# Substitutions in a nanobody against nuclear transport factor 2

The target was nuclear transport factor 2 from *Schizosaccharomyces pombe*: MADYNALATQFTQFYYQTFDSDRSQLSSLYREESMLSFEGAQLQGTKAIVEKLVSLPFQRVQHRISTLDAQPTGTTGSVIVMVTGELLLDEEQMAQRYSQVFHLVNNNGNYYVLNDLFRLNYG

The starting nanobody, numbered sequentially along its chain, was: QVQLQESGGGLVQAGGSLRLSCTTSGRTSSLASISWFRQAPGEEREFVGAIIVSIGVAYYADSVKGRFTISRDNAKNTFYLQMNSLKTEDTAVYYCAAALNLKRRGSPSGVDYWGQGTQVTVSS

In silico complex, binder last:
């Protein structure tokens, strides 16, 4: 049995731990062909993506995963991951809900994010 | 049930380079990460960097970022720490470490298996 659920779980744990501690260190996960859609704004490439994430207007953030779904994309070992969860920003009393999709491409056992779609959930 | 064996330590001049190896054996399929820690005399073990086994992504302590690189062989049973631009403060015993999960990452308390360590000495 392909262990794409375990891979997705470890990736998202690593991703959010890194995001919440020092999101500038996420650069190793993206490539020049990677794309991020962040609340509708589309960016491509490691530099643009990481600059967007670093520029977000908060000092402290905590992601809490609520649900996680994963599926292989074809036969190469690549995986699509859908996350729903909550964000707690700075000293806000109320968490914000979000959804995020990662397309993890397998490069000989070394994975990177080809596609990243992020949305705050408004209803 | 997981064994870790470091090698490659030694004496090197400041500004030089050294490559450490960590060979893993035993029941390695459940490992989440392989990491490197170091310990200078009288100090606690300090996190150096780690690689996430499932996805092949590495991350580093601020003190070594840009100078040290973690990689692995194709069989995924040997992990390397390439140390460049070495400084005298990098002198320490370097330990390979393995964890079954990513809880408490970067902390010695999150480590499930330790190697015996290999001495790195950087002379001025």
């Amino acid at each position: 049995m392909a262990d794409y659920n375990a891979l997705a779980t470890q990736f998202t744990q690593f991703y959010y731990q890194t995001f919440d501690s020092d999101r500038s260190q996420l650069s190793s996960l993206y490539r020049e062909e990677s794309m991020l859609s962040f609340e509708g704004a589309q960016l491509q490439g490691t530099k643009a993506i990481v600059e967007k994430l670093v520029s977000l207007p908060f000092q402290r953030v905590q992601h809490r995963i609520s649900t996680l779904d994963a599926q292989p994309t074809g036969t190469t070992g690549s995986v699509i991951v859908m996350v729903t969860g909550e964000l707690l920003l700075d000293e806000e009393q109320m968490a914000q809900r979000y959804s995020q999709v990662f397309h993890l491409v397998n490069n000989n056992g070394n994975y990177y994010v080809l596609n990243d779609l992020f949305r705050l959930n408004y209803g | 049930q997981v064994q870790l064996q470091e090698s490659g330590g030694g004496l090197v001049q400041a500004g030089g380079s050294l490559r450490l190896s960590c060979t893993t054996s035993g029941r390695t399929s459940s490992l989440a990460s392989i990491s490197w820690f170091r310990q200078a005399p009288g100090e606690e073990r300090e996190f150096v960097g780690a690689i996430i086994v499932s996805i092949g992504v590495a991350y580093y302590a601020d003190s070594v970022k840009g100078r040290f690189t973690i990689s692995r062989d194709n069989a995924k049973n040997t992990f390397y720490l390439q140390m460049n631009s070495l400084k005298t403060e990098d002198t320490a015993v370097y330990y390979c470490a393995a964890a079954l999960n990513l809880k408490r990452r970067g902390s010695p308390s999150g480590v499930d298996y330790w190697g015996q360590g290999t001495q790195v000495t950087v002379s001025s």

Every structure and binding outcome here was computed, and none was measured.

## Serine in place of Leu102

Let's begin in the binder's CDR3 loop, where serine in place of Leu102 decreased predicted affinity. Leucine had rested against the target's helical Phe14, with its backbone hydrogen-bonded to target Gln17. Serine kept neither contact, probably because it was too small and polar to cover the aromatic ring.

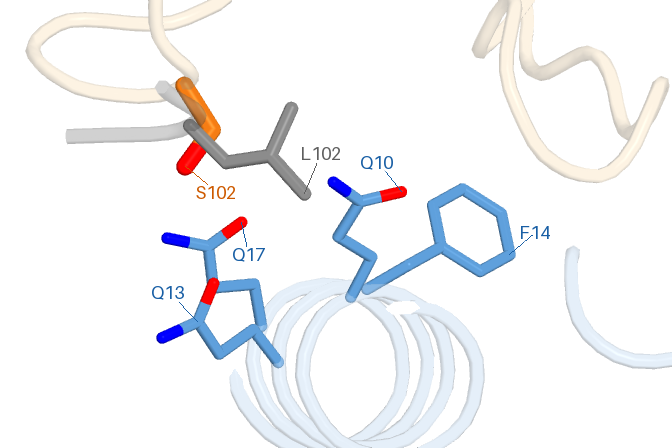
Serine (orange) in place of binder Leu102 (gray), with target Gln10, Gln13, Phe14 and Gln17 in blue. These views use one predicted model apiece and draw its polar contacts as dashes; the text follows the consensus of the predictions, so the two can differ.

## Leucine in place of Arg105

With leucine in place of Arg105, also in CDR3, the variant scored below the parent. Arginine had packed against target Phe14 and Gln17 and formed hydrogen bonds to Gln17, Thr18 and the Phe14 backbone. Leucine, whose side chain offered no hydrogen bonds, merely brushed Gln17.

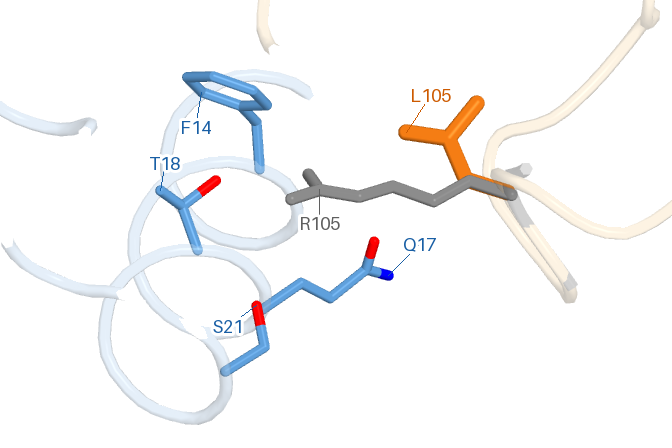
Leucine in place of binder Arg105, with target Phe14, Gln17, Thr18 and Ser21.

## Aspartate in place of Gly106

Aspartate in place of Gly106 made the nanobody more likely to bind, by the model, and this variant became the parent. Neither residue at this CDR3 position touched the target consistently, so the contacts left the gain unexplained.

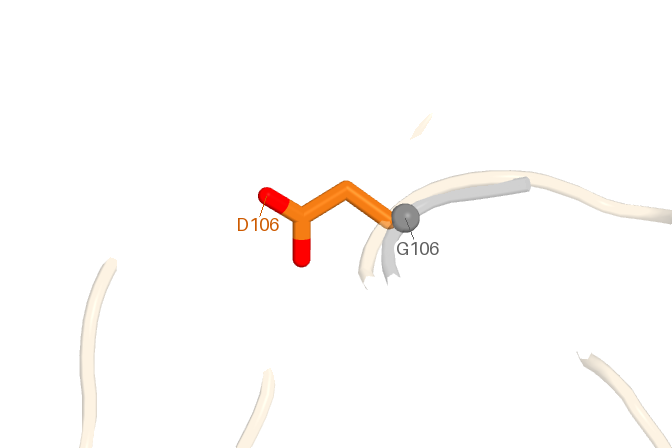
Aspartate in place of binder Gly106, with no target residue near enough to draw.

## Tyrosine in place of Lys103

With tyrosine in place of Lys103, predicted affinity was essentially unchanged, so the parent stayed. This CDR3 lysine had made no lasting contact, and the ring only grazed target Gln13 and Gln17, apparently too lightly to matter.

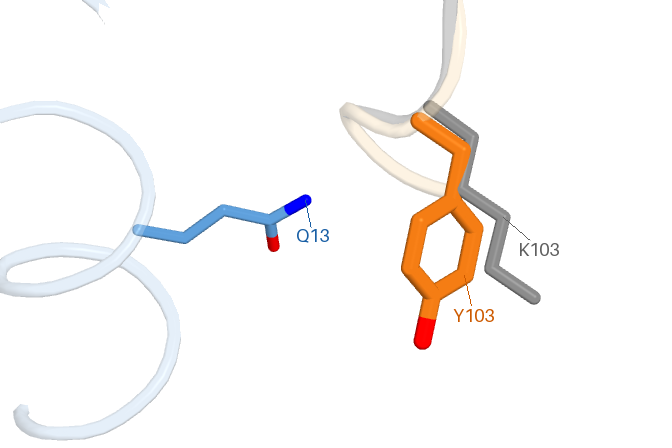
Tyrosine in place of binder Lys103, with target Gln13.

## Serine in place of Gly56

Over in CDR2, with serine in place of Gly56, the modelled interface deteriorated. Glycine had skimmed target Gly109 and Asn110, where a loop met a strand. Serine packed against Asn110, but the binder's framework Arg72 lost its hydrogen bonds to both target residues, which may have cost more than the packing returned.

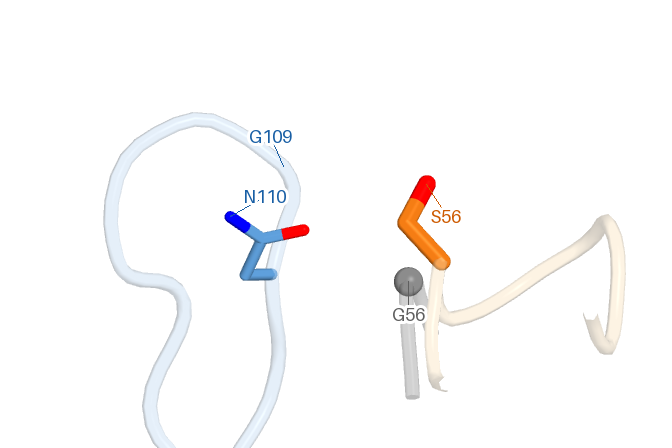
Serine in place of binder Gly56, with target Gly109 and Asn110.

## Isoleucine in place of Leu102

Isoleucine in place of Leu102 increased predicted affinity and was carried forward. It preserved the packing on target Phe14 and the backbone bond to Gln17, and also leaned on Gln13. Branching nearer the backbone perhaps suited this helical surface.

In the binder's framework, Tyr60 gained a backbone hydrogen bond to target Gln25, and Lys65 a salt bridge to target Asp22. Binder Arg105, however, gave up its Phe14 packing and its bond to Gln17.

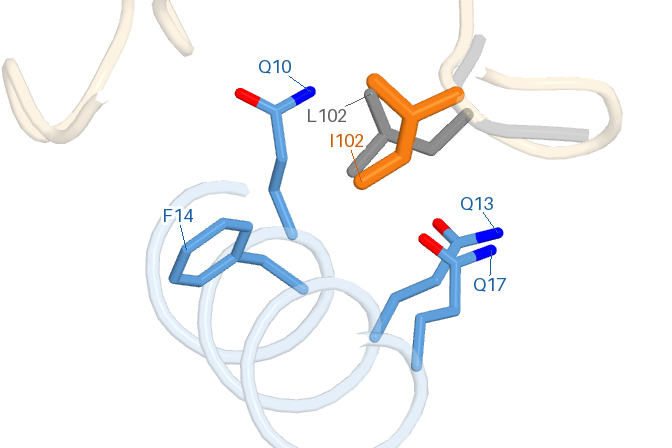
Isoleucine in place of binder Leu102, with target Gln10, Gln13, Phe14 and Gln17.

## Leucine in place of Lys103

The variant with leucine in place of Lys103 scored far below the parent, and the model could not place it reliably. Lysine had only brushed target Gln13 and Gln17, so its contacts did not account for such a drop.

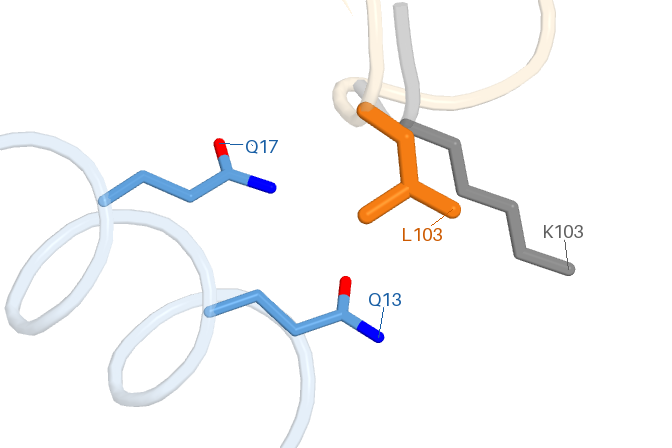
Leucine in place of binder Lys103, with target Gln13 and Gln17.

## Isoleucine, tyrosine and glycine in place of Val53, Lys103 and Asp106

Together, isoleucine in place of Val53, tyrosine in place of Lys103 and glycine in place of Asp106 were inferior by the score. Tyrosine settled against target Gln13, while binder positions 53 and 106 still made no steady contact. The framework's links to target Gln25 and Asp22 disappeared. Undoing the earlier aspartate may have contributed, but this variant could not separate the effects.

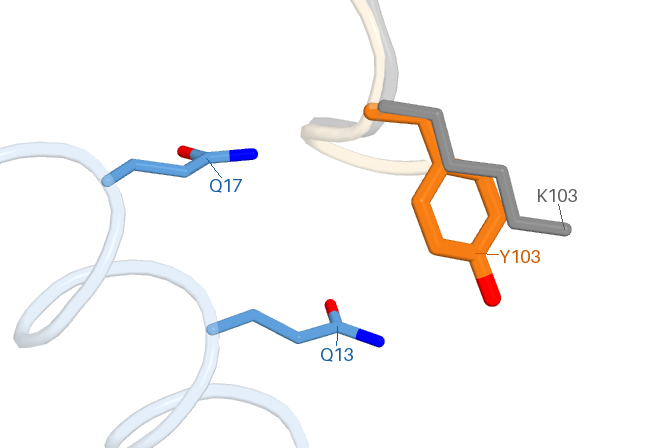
Tyrosine in place of binder Lys103, with target Gln13 and Gln17.

## Alanine in place of Ser107

With alanine in place of Ser107 in CDR3, predicted affinity decreased. Neither side chain engaged the target, and binder Ile55 even regained packing on target Leu7. Here the contacts offered no explanation.

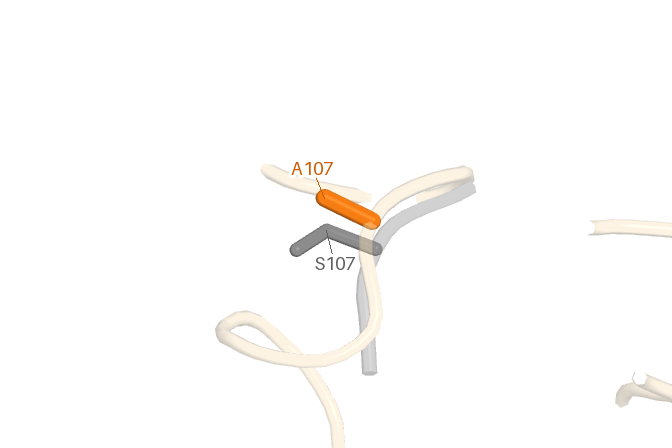
Alanine in place of binder Ser107, with no target residue near enough to draw.

## Threonine, glutamine and leucine in place of Ile52, Gly56 and Lys103

Combining threonine in place of Ile52, glutamine in place of Gly56 and leucine in place of Lys103 decreased predicted affinity sharply and left the binder's placement uncertain. In CDR2, Ile52 had rested on target Gln10 and Phe14. Its importance was hard to judge, since leucine at 103 had already caused a large drop alone.

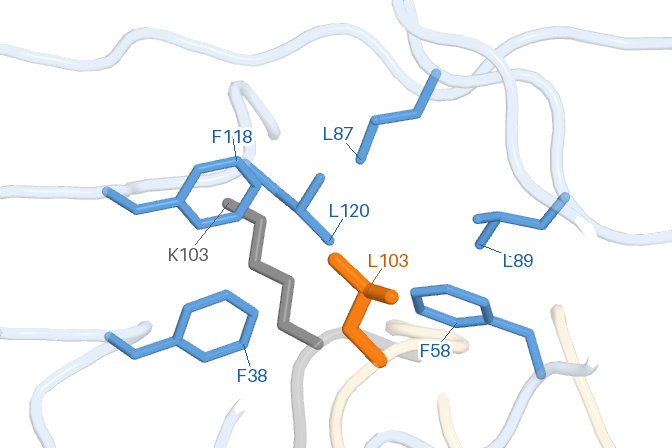
Leucine in place of binder Lys103, with the parent laid onto the variant's pose beside target Phe38, Phe58, Leu87, Leu89, Phe118 and Leu120.

## Threonine in place of Ile102

Threonine in place of Ile102 left the nanobody less likely to bind, by the model. It kept the backbone bond to target Gln17 and added a hydrogen bond to Gln13, but stopped packing against Gln13 and Phe14. Notice the trade: a polar bond seemed a poor replacement for nonpolar coverage.

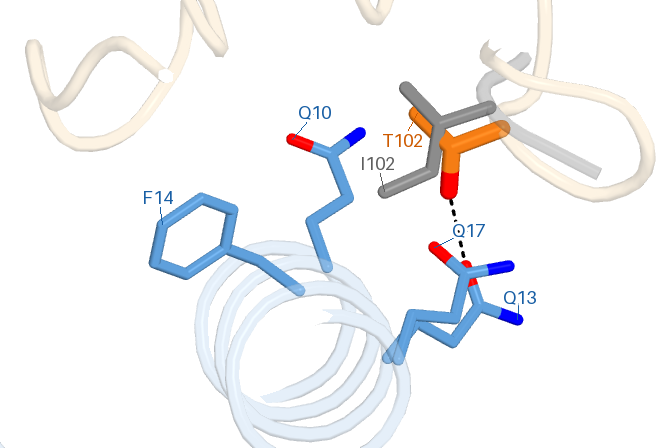
Threonine in place of binder Ile102, with target Gln10, Gln13, Phe14 and Gln17.

## Leucine, tyrosine and leucine in place of Ile102, Lys103 and Arg105

With leucine in place of Ile102, tyrosine in place of Lys103 and leucine in place of Arg105, the variant was far inferior by the score. No dependable pose emerged. Isoleucine had covered target Gln13 and Phe14, and arginine had bonded to target Thr18. Each had outscored leucine before, so two penalties may have accumulated.

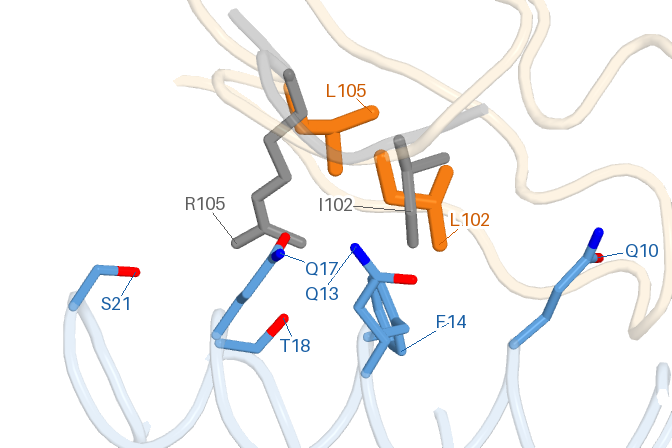
Leucines in place of binder Ile102 and Arg105, with target Gln13, Phe14, Gln17 and Thr18.

## Tyrosine in place of Ile102

What about tyrosine in place of Ile102? Predicted affinity decreased steeply, and the model found no convincing arrangement for the complex. The larger ring was perhaps too bulky for the space isoleucine had filled against target Gln13 and Phe14.

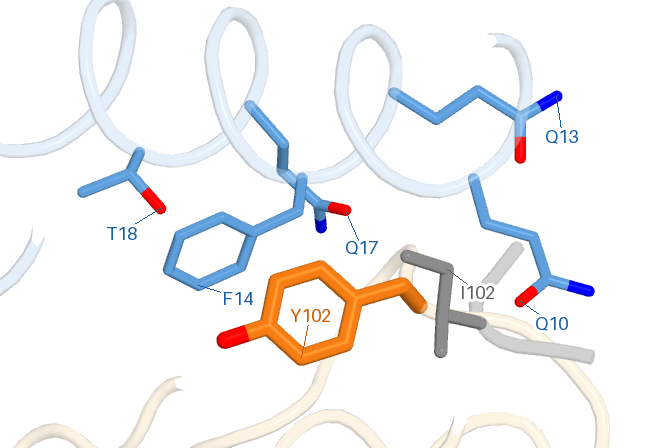
Tyrosine in place of binder Ile102, with target Gln10, Gln13, Phe14, Gln17 and Thr18.

## Alanines in place of Ser54 and Val57, tyrosine in place of Lys103

With alanine in place of Ser54, alanine in place of Val57 and tyrosine in place of Lys103, the modelled interface improved, and this variant became the parent. In CDR2, position 54 gave up a hydrogen bond to target Gln10, while position 57 lost target Leu29 but stayed against Phe14. Tyrosine pressed on target Gln13, which lysine had only grazed, and binder Ile55 regained target Leu7. Smaller neighbors may have let Ile55 settle, though no single substitution could take the credit.

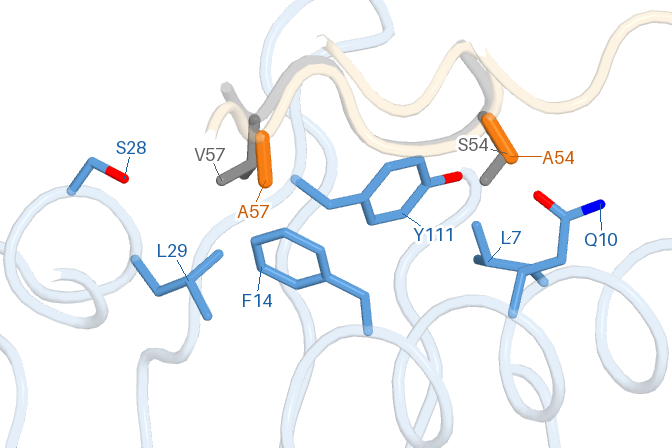
Alanines in place of binder Val57 and Ser54, with target Leu7, Gln10, Phe14, Ser28, Leu29 and Tyr111.

## Leucine, tyrosine and isoleucine in place of Ile55, Gly56 and Ala58

Leucine in place of Ile55, tyrosine in place of Gly56 and isoleucine in place of Ala58 made the nanobody far less likely to bind, by the model, with no trustworthy pose. Ile55 had nestled among target Leu7, Phe11, Phe14 and Tyr111, bonding backbone to backbone with Tyr111. Reshaping it while enlarging two lightly touching neighbors plausibly crowded CDR2.

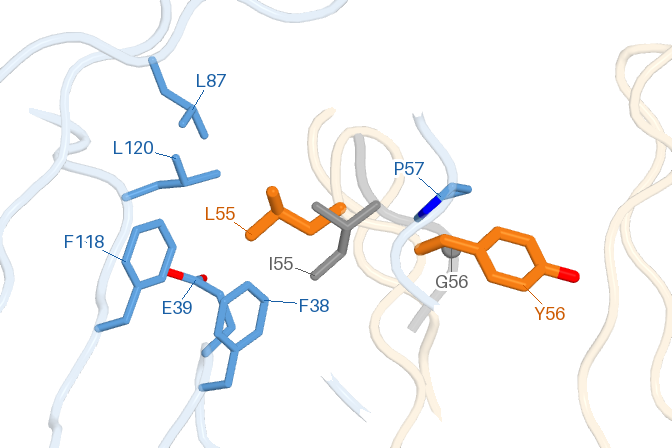
Leucine and tyrosine in place of binder Ile55 and Gly56, with the parent laid onto the variant's pose beside target Phe38, Glu39, Pro57, Leu87, Phe118 and Leu120.

## Tyrosine in place of Ile102, beside Tyr103

On the updated parent, tyrosine in place of Ile102 again scored far below isoleucine and could not be positioned reliably. The intervening substitutions apparently had made no room for a ring against target Gln13 and Phe14.

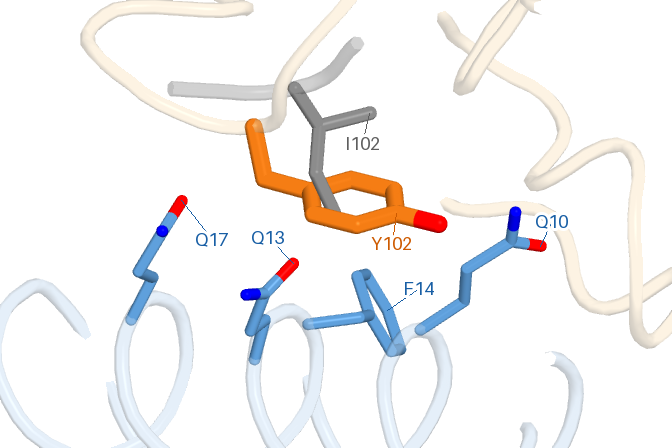
Tyrosine in place of binder Ile102, with target Gln10, Gln13, Phe14 and Gln17.

## Threonine, phenylalanine and isoleucine in place of Ala58, Tyr103 and Arg105

With threonine in place of Ala58, phenylalanine in place of Tyr103 and isoleucine in place of Arg105, the modelled interface deteriorated severely. Position 58 still only skimmed the target, and position 103 stopped packing on target Gln13. Arginine had been hydrogen-bonded to target Thr18 and Ser21, whereas isoleucine held no lasting contact. Binder Ile102 also lost its bond to target Gln17. Losing this polar network probably contributed.

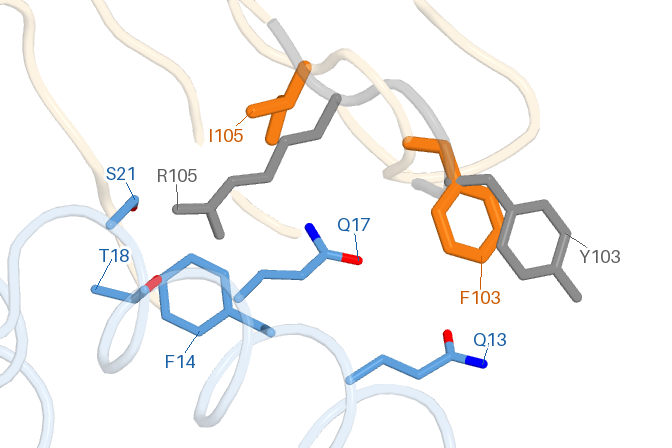
Isoleucine and phenylalanine in place of binder Arg105 and Tyr103, with target Gln13, Phe14, Gln17, Thr18 and Ser21.

## Serine, leucine and isoleucine in place of Ala57, Ile102 and Arg105

Serine in place of Ala57, leucine in place of Ile102 and isoleucine in place of Arg105 together decreased predicted affinity greatly. Serine stayed against target Phe14, but position 102 exchanged target Gln13, Phe14 and Gln17 for Gln10, and position 105 lost its hydrogen bonds. The contacts pointed toward CDR3 without isolating either substitution there.

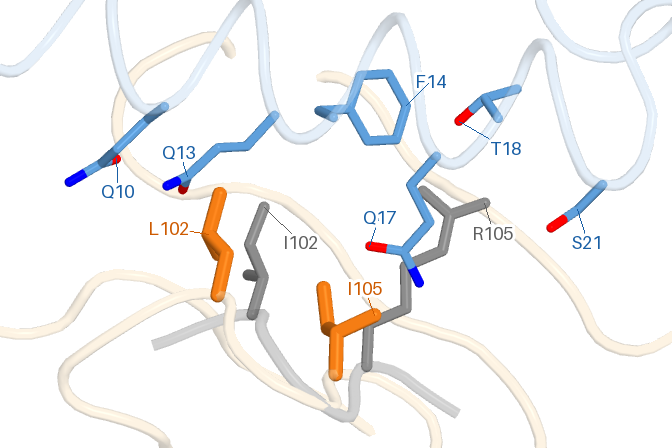
Leucine and isoleucine in place of binder Ile102 and Arg105, with target Gln10, Gln13, Phe14, Gln17, Thr18 and Ser21.

## Arginine in place of Tyr59

Arginine in place of Tyr59, in CDR2, was far inferior by the score. It kept tyrosine's packing on target Phe14 and added a hydrogen bond to target Ser21. But binder Arg105 lost its hold on target Gln17 and Thr18, suggesting that two positive side chains competed for one patch.

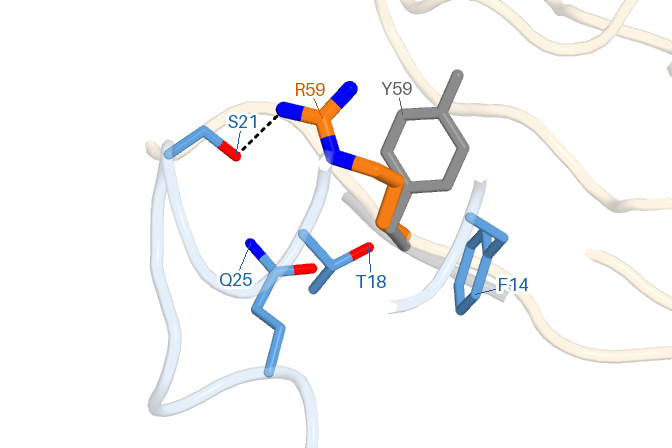
Arginine in place of binder Tyr59, with target Phe14, Thr18, Ser21 and Gln25.

## The substitutions carried forward

The best design scored far above the start, with a confidently predicted interface. It carried alanines in place of Ser54 and Val57, isoleucine in place of Leu102, tyrosine in place of Lys103 and aspartate in place of Gly106.

Its sequence was: QVQLQESGGGLVQAGGSLRLSCTTSGRTSSLASISWFRQAPGEEREFVGAIIVAIGAAYYADSVKGRFTISRDNAKNTFYLQMNSLKTEDTAVYYCAAALNIYRRDSPSGVDYWGQGTQVTVSS

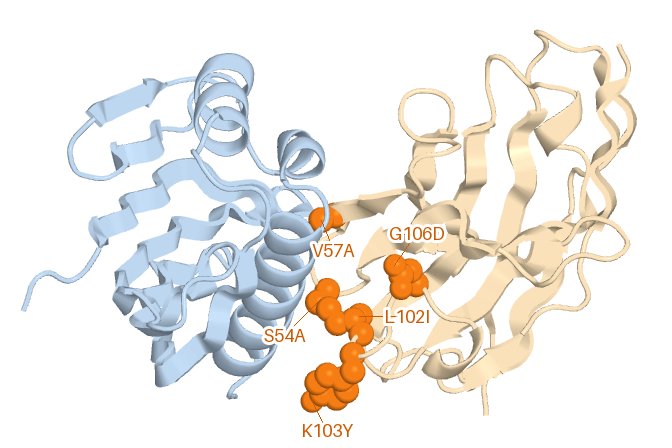
The whole final complex, with the target pale blue, the binder pale orange and the substituted side chains as orange spheres.

So what did this target want? The predictions favored nonpolar coverage of target Phe14 by binder Ile52, Ile55, Ala57, Tyr59 and Ile102, with Ile55 also reaching target Leu7, Phe11 and Tyr111. Around that core they favored polar links: binder Arg105 to target Thr18 and Ser21, and framework Tyr60, Lys65 and Arg72 to target Gln25, Asp22 and Asn110, respectively. Small residues suited binder positions 54, 56 and 57, while Asp106 and Ser107 were preferred for reasons the contacts did not reveal.

On the binder, the predictions argued against polar or bulky aromatic side chains at 102, leucine at 103, aliphatic replacements for Arg105, arginine at 59 and enlarging Gly56.